The binder covers a long, helical face of an LXG domain-containing protein from Paenibacillus. Leucines and other nonpolar residues run along its middle, bordered by polar and charged side chains.

Target: MFGLSRANNDVKSLEAAQELLSALETLKGRLNTAFKDRVIDTGYYQSVRADTHSIEQTLRTFALHHERSYNRSVGFVERMQQQQPKGMLSK

The starting design is a 93-residue minibinder that lays two helices along this face: MSKDEKYLKRLKKELKLLIEAKDLTKELKKRVKKNKDFIESNGGDDPEDLAAQLQKIIDLLDKMIKFLKKAIKEVEEEIDDEDDKKKKKKKKD

This is the structural model for those sequences.
């Protein structure tokens, strides 16, 4: 069923996206520390940081879509539950 | 374009984006592993710890890609079922 199955997939996708974003924040922290400590040069720092940012933006867009999808699925299920008792009785 | 067809198109765009993110993360892992100074700067902990974190990201992206491919297949089947239903309804008219 669209509402419940889609909402469950959205929750799993959102949880996975949050784990990925958290892991990327850890990577950025280590990258910043290495740059601050002068262990890596500016070119390497900027290149790795740009790629990390691109991955983050992709994941944030992905998460936003699933959050919107989840909210629609929950709203649809609530409307069906209110209509379904009425609709099933009036069949 | 139907609601489900628009959703399917969006899911396919998301799949492409996740595959690109996975490819970028694989390249990051390679560049990180090649930079001994960066690896060693992580407090003297095992240099593979940072590469292991990136591999964990790759594995999670694979999991998300698998979920998305499954969702795409389910939506495609629902669209096919809707088309069959419309053909039956059109015949009855």
């Amino acid at each position: 069923m669209f509402g419940l199955s889609r909402a469950n997939n959205d929750v799993k996708s959102l949880e996975a996206a949050q784990e990925l974003l958290s892991a990327l924040e850890t990577l950025k922290g280590r990258l910043n520390t290495a740059f601050k400590d002068r262990v890596i040069d500016t070119g390497y720092y900027q290149s790795v940081r740009a790629d990390t940012h691109s991955i983050e933006q992709t994941l944030r867009t992905f998460a936003l879509h699933h959050e919107r999808s989840y909210n629609r699925s929950v709203g649809f299920v609530e409307r069906m539950q209110q209509q379904q008792p009425k609709g099933m009785l009036s069949k | 374009m139907s609601k489900d067809e628009k959703y399917l198109k969006r899911l396919k765009k998301e799949l492409k984006l996740l595959i690109e993110a996975k490819d970028l993360t694989k390249e990051l892992k390679k560049r990180v592993k090649k930079n001994k100074d960066f690896i060693e700067s992580n407090g003297g902990d095992d240099p593979e710890d940072l590469a292991a974190q990136l591999q964990k990201i790759i594995d999670l992206l694979d999991k998300m890609i698998k979920f998305l491919k499954k969702a795409i297949k389910e939506v495609e089947e629902e669209i096919d079922d809707e088309d069959d239903k419309k053909k039956k309804k059109k015949k009855k008219d």

All structures and binding changes here come from computation, with nothing measured in the lab. Mutations are in the binder, and each step starts from the running best and is compared with it.

## Step 1: R31Y and F38Y

With R31Y and F38Y, predicted affinity decreases. Binder R31 had a salt bridge to target D51 and a hydrogen bond to S47, while F38 lay against target L31, A34, I40 and Y44. The variant cannot be placed reliably, so either the lost charge or the added hydroxyl at 38 could be responsible.

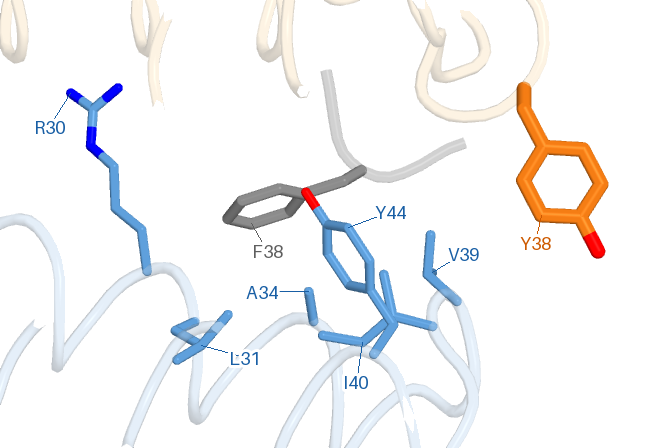
F38Y, overlaid on the earlier pose near target L31, I40 and Y44, with the old side chain gray, the new one orange and target residues blue. In every panel, a dashed line is a polar contact in that particular model; the text follows the consensus of the predictions, so the two can differ.

## Step 2: A21Q and E78D

A21Q and E78D make predicted binding much stronger. On the first helix, alanine hardly reached target I55 and T58, whereas glutamine rests against both, plausibly filling a gap. On the second, the shorter acid leaves target F2 and grazes S5. Their contributions cannot be separated, and both enter the running best.

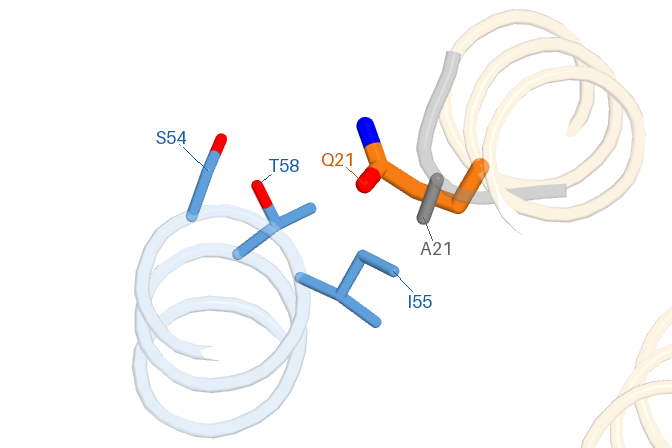
A21Q beside target S54, I55 and T58.

## Step 3: L28Y and Q53Y

The predicted effect of L28Y with Q53Y is strongly negative. Binder L28 fitted against target V48 and D51; Q53 touched T26 and L27 and hydrogen-bonded to the backbone of A23. Two aromatic rings may be too bulky here, though no dependable pose emerges to confirm it.

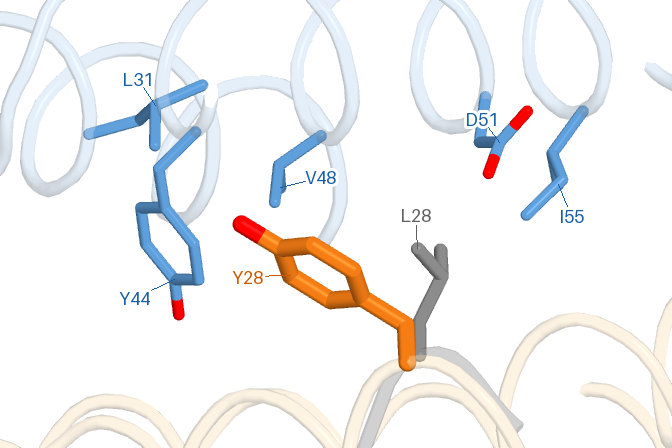
L28Y, overlaid on the earlier pose near target V48, D51 and I55.

## Step 4: D4W, E48F and Q53T

Together, D4W, E48F and Q53T score far below the running best. Tryptophan trades a salt bridge with target R6 for contact with F2. Phenylalanine keeps target R30 and A34 but loses T33. Threonine bonds to R30 instead of the A23 backbone. Removing two acids near target arginines may cost more than the rings return.

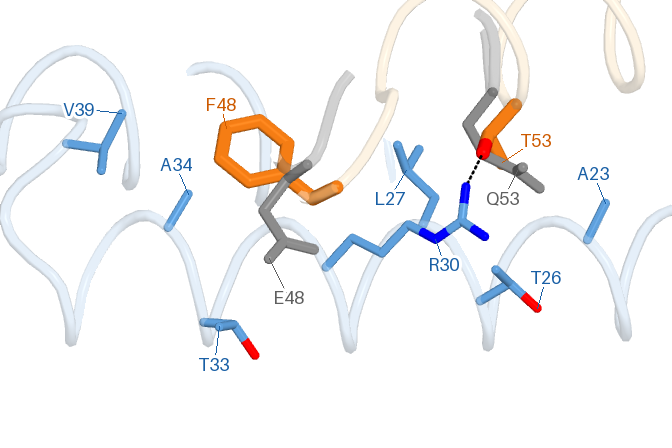
Q53T and E48F near target A23, L27, R30 and A34.

## Step 5: L60N

L60N alone sharply decreases predicted affinity. The leucine, on the second helix, lay against target E19 and L20, and the variant has no reliable placement. Short, polar asparagine probably covers this patch poorly, and it is also less suited to a helix.

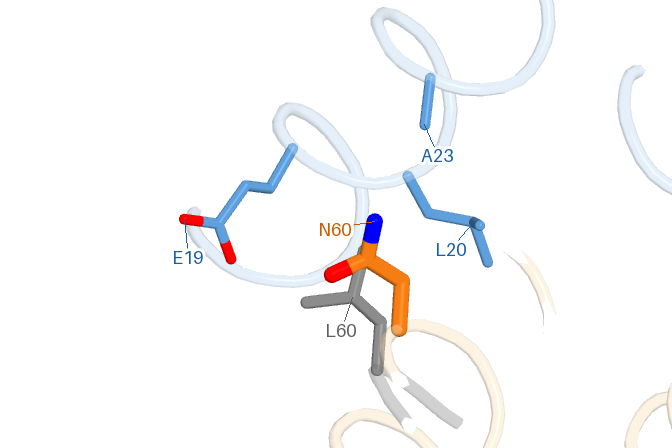
L60N beside target E19, L20 and A23.

## Step 6: F67Q

Predicted binding is stronger with F67Q, which is carried forward. The ring touched target A16; glutamine instead lies along K12 and hydrogen-bonds to its backbone. Binder Y7 also gains a bond to target N9, though L18 loses F62. This edge of the site appears to suit a side chain with a polar tip.

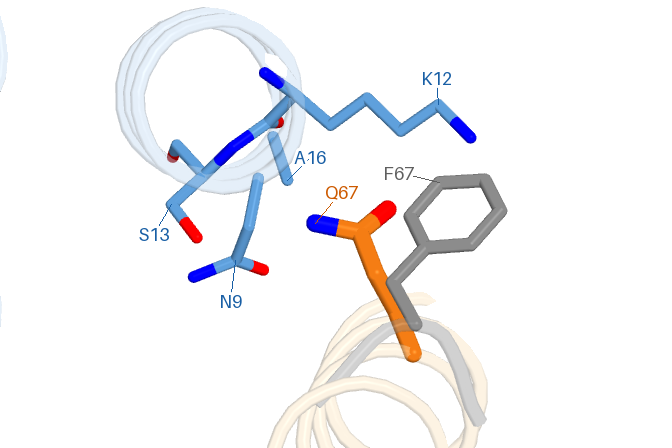
F67Q near target K12, S13 and A16.

## Step 7: M64I

M64I has a negative predicted effect. Isoleucine keeps target A16 and F62 and adds L20, but gives up A17 and L59. Elsewhere, binder L18 regains F62 and K63 pairs with E19, while the Y7 bond to N9 and a Q53 contact with R30 disappear. The branched side chain may leave space near L59 unfilled, and methionine stays.

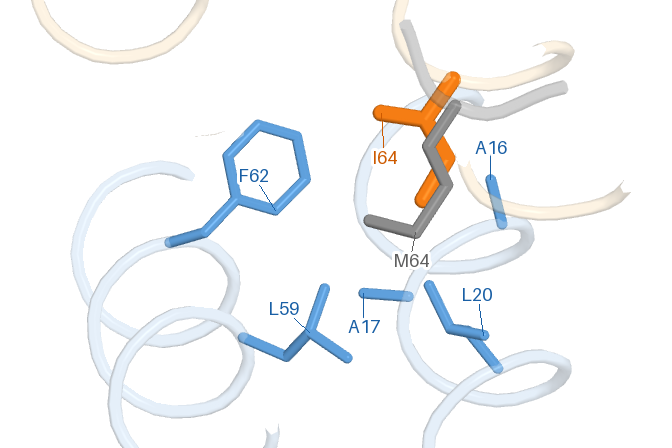
M64I among target A16, A17, L20, L59 and F62.

## Step 8: Q21G, F38V and N42G

Q21G, F38V and N42G greatly weaken predicted binding. Glycine at 21 all but loses target I55. Positions 38 and 42 have no persistent target contact just before or after this change. Lost packing is one likely cost, and two new glycines may also loosen the binder's fold.

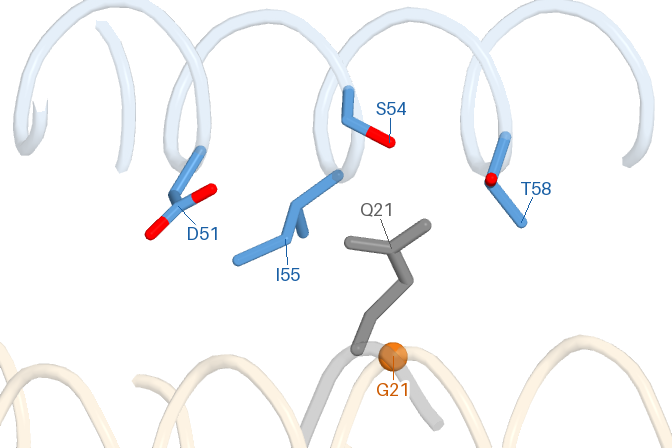
Q21G near target S54, I55 and T58.

## Step 9: E14W, N35R and L61H

Predicted affinity falls steeply with E14W, N35R and L61H. Binder E14 touched target F62 and hydrogen-bonded to H66, N35 met I40 and Y44, and L61 met L20. The new arrangement is uncertain, but losing the acid or putting polar histidine against a leucine could each be costly.

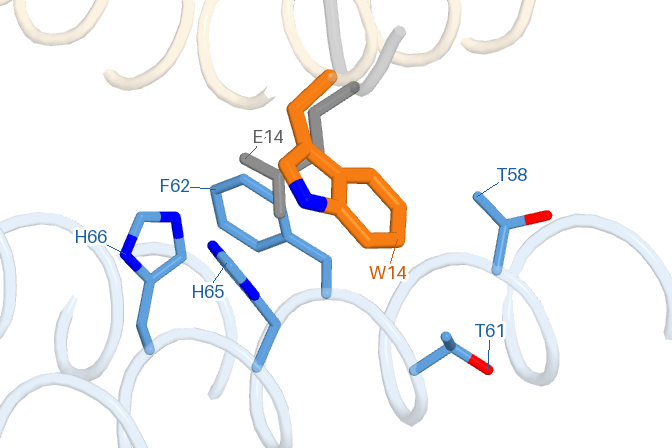
E14W near target F62, H65 and H66.

## Step 10: D4V, E14G and L17F

The combination of D4V, E14G and L17F scores well below the running best. It removes the acids that paired with target R6 and H66, and enlarges the side chain resting on T58. Without a trustworthy pose, the blame cannot be divided.

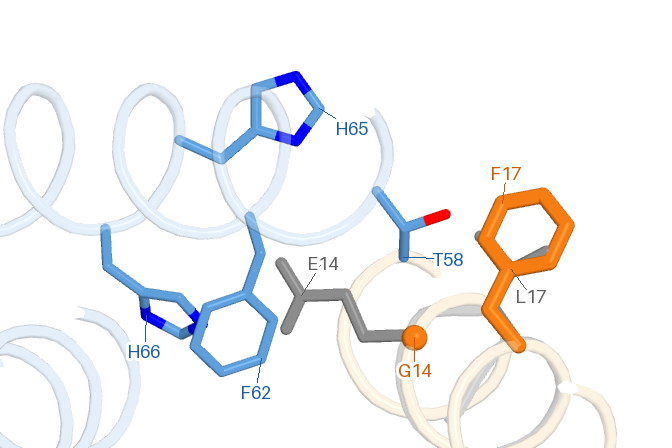
E14G and L17F, overlaid on the earlier pose near target T58, F62 and H66.

## Step 11: E14D, L61F and M64I

With E14D, L61F and M64I, predicted affinity increases, and all three are kept. Aspartate preserves the hydrogen bond to target H66. Phenylalanine extends from target L20 to I55 and L59, while isoleucine again meets A16, L20 and F62. The binder's L18 contact with F62 and K63 salt bridge to E19 return, though Q21 loses I55 and I57 loses L20.

M64I alone was unfavorable, so its context matters. Perhaps F61 compensates by covering L59, although E14D could also contribute.

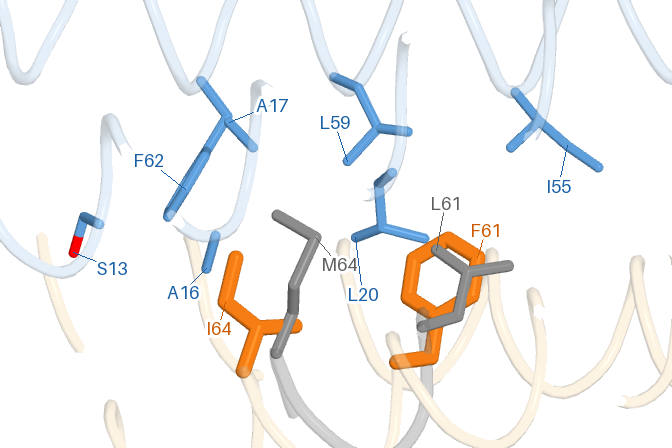
M64I and L61F among target A16, L20, I55, L59 and F62.

## Step 12: L28Y

L28Y, now on its own, makes predicted binding much weaker. Tyrosine gives up target V48 and D51 and only brushes Y44. The binder shifts, losing hydrogen bonds to target H66 and the R6 backbone. The ring seems too large for the space leucine occupies.

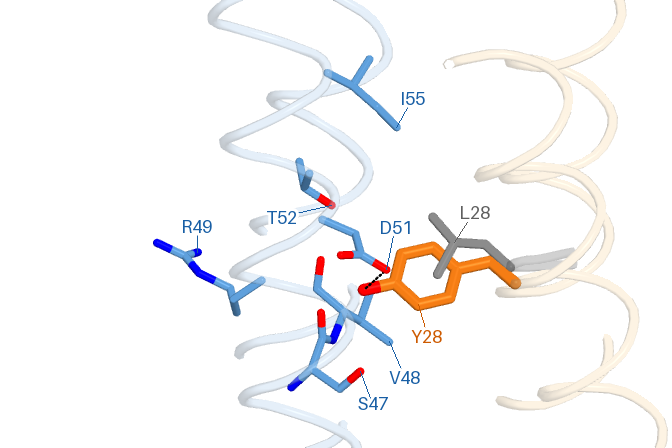
L28Y near target V48, D51 and T52.

## Step 13: D49E and V75A

D49E and V75A have a large negative predicted effect. Either acid at 49 only grazes target R30, and position 75 has no lasting target contact. Distant hydrogen bonds from binder Y7 and D14 vanish as other contacts form, but the local contacts do not explain the drop.

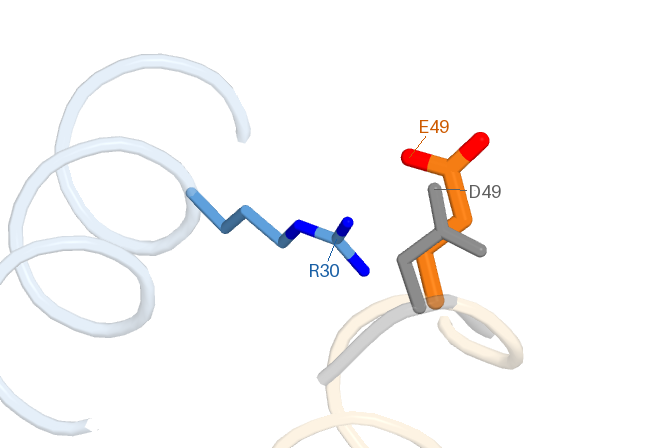
D49E beside target R30.

## Step 14: L60K and E74D

Predicted affinity decreases markedly with L60K and E74D. Lysine keeps target E19 and L20, adds A23 and forms a salt bridge with E19; D74 skims S5 and N9. However, binder I64 loses L20 and Y7 loses its bond to the R6 backbone. As with asparagine, a polar group at 60 may disturb nonpolar packing, though E74D may share the cost.

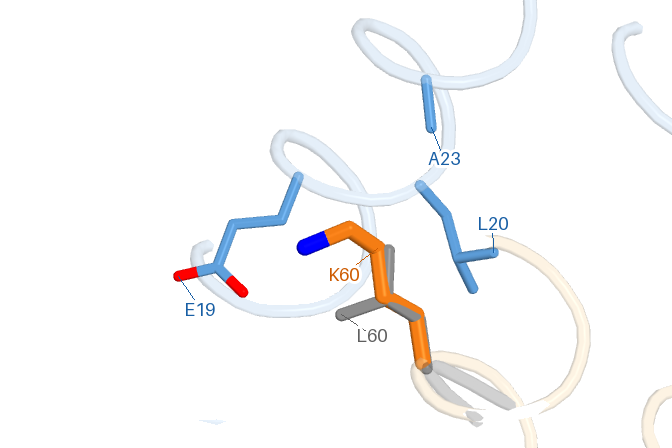
L60K beside target E19, L20 and A23.

## Step 15: L18F

L18F scores far below the running best. Leucine on the first helix rested against target F62, and the variant yields no convincing pose. Although two aromatic rings can pack well, there may be no room for another here.

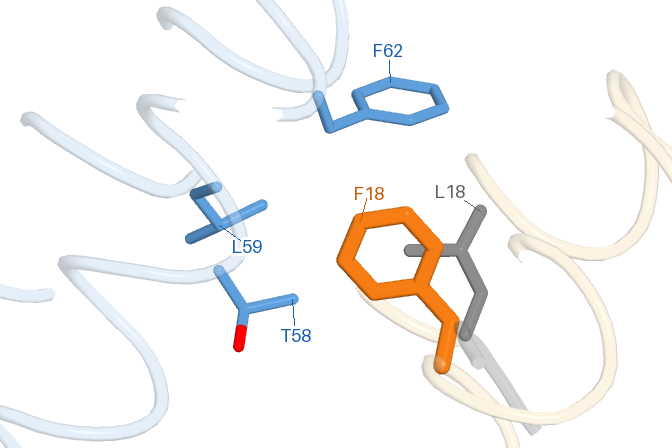
L18F near target T58, L59 and F62.

## Step 16: L28M and L50M

L28M and L50M weaken predicted binding. M28 retains target D51 but loses V48, and M50 exchanges L27, R30 and L31 for A34. Despite some new contacts elsewhere, binder F61 also loses L59. Flexible methionine seems to fit these sites less snugly than branched leucine.

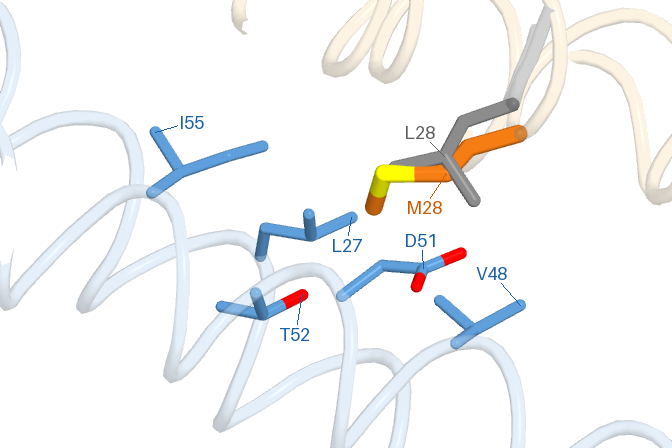
L28M near target V48, D51 and I55.

## What the target favors

The overall best comes from step 11 and carries E14D, A21Q, L61F, M64I, F67Q and E78D. Its modelled interface is confident, and its predicted binding is much stronger than that of the start.

Final design: MSKDEKYLKRLKKDLKLLIEQKDLTKELKKRVKKNKDFIESNGGDDPEDLAAQLQKIIDLFDKIIKQLKKAIKEVEEDIDDEDDKKKKKKKKD

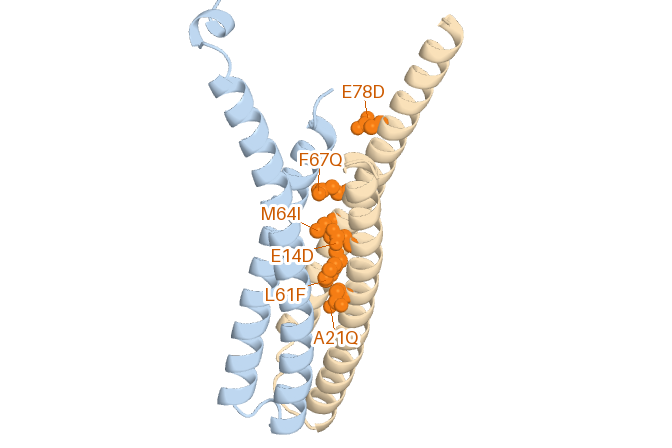
The final complex, with the target pale blue, the binder pale orange and side chains that differ from the start as orange spheres.

The predictions favor a closely fitted nonpolar center. Binder L50, L54 and I57 cover target L27, while L60, F61 and I64 gather around target L20, with F61 reaching I55 and L59. Isoleucine at 64 is supported only alongside F61 and D14. Leucine suits binder position 18, against target F62, and position 28, against V48.

Around this center, the favored design uses polar side chains with specific partners. Binder D4, R31 and K63 form salt bridges with target R6, D51 and E19. Binder Y7 hydrogen-bonds to N9 and D10, D14 to H66 and D78 to S5. Glutamines at 53 and 67 reach the target backbone, and another at 21 rests on T58.

The clearest things to avoid, according to the predictions, are aromatic rings at 18 and 28 and a polar replacement for L60. Combinations that remove the acids at 4 or 14, or introduce helix glycines, also fare poorly, though their individual costs remain unresolved.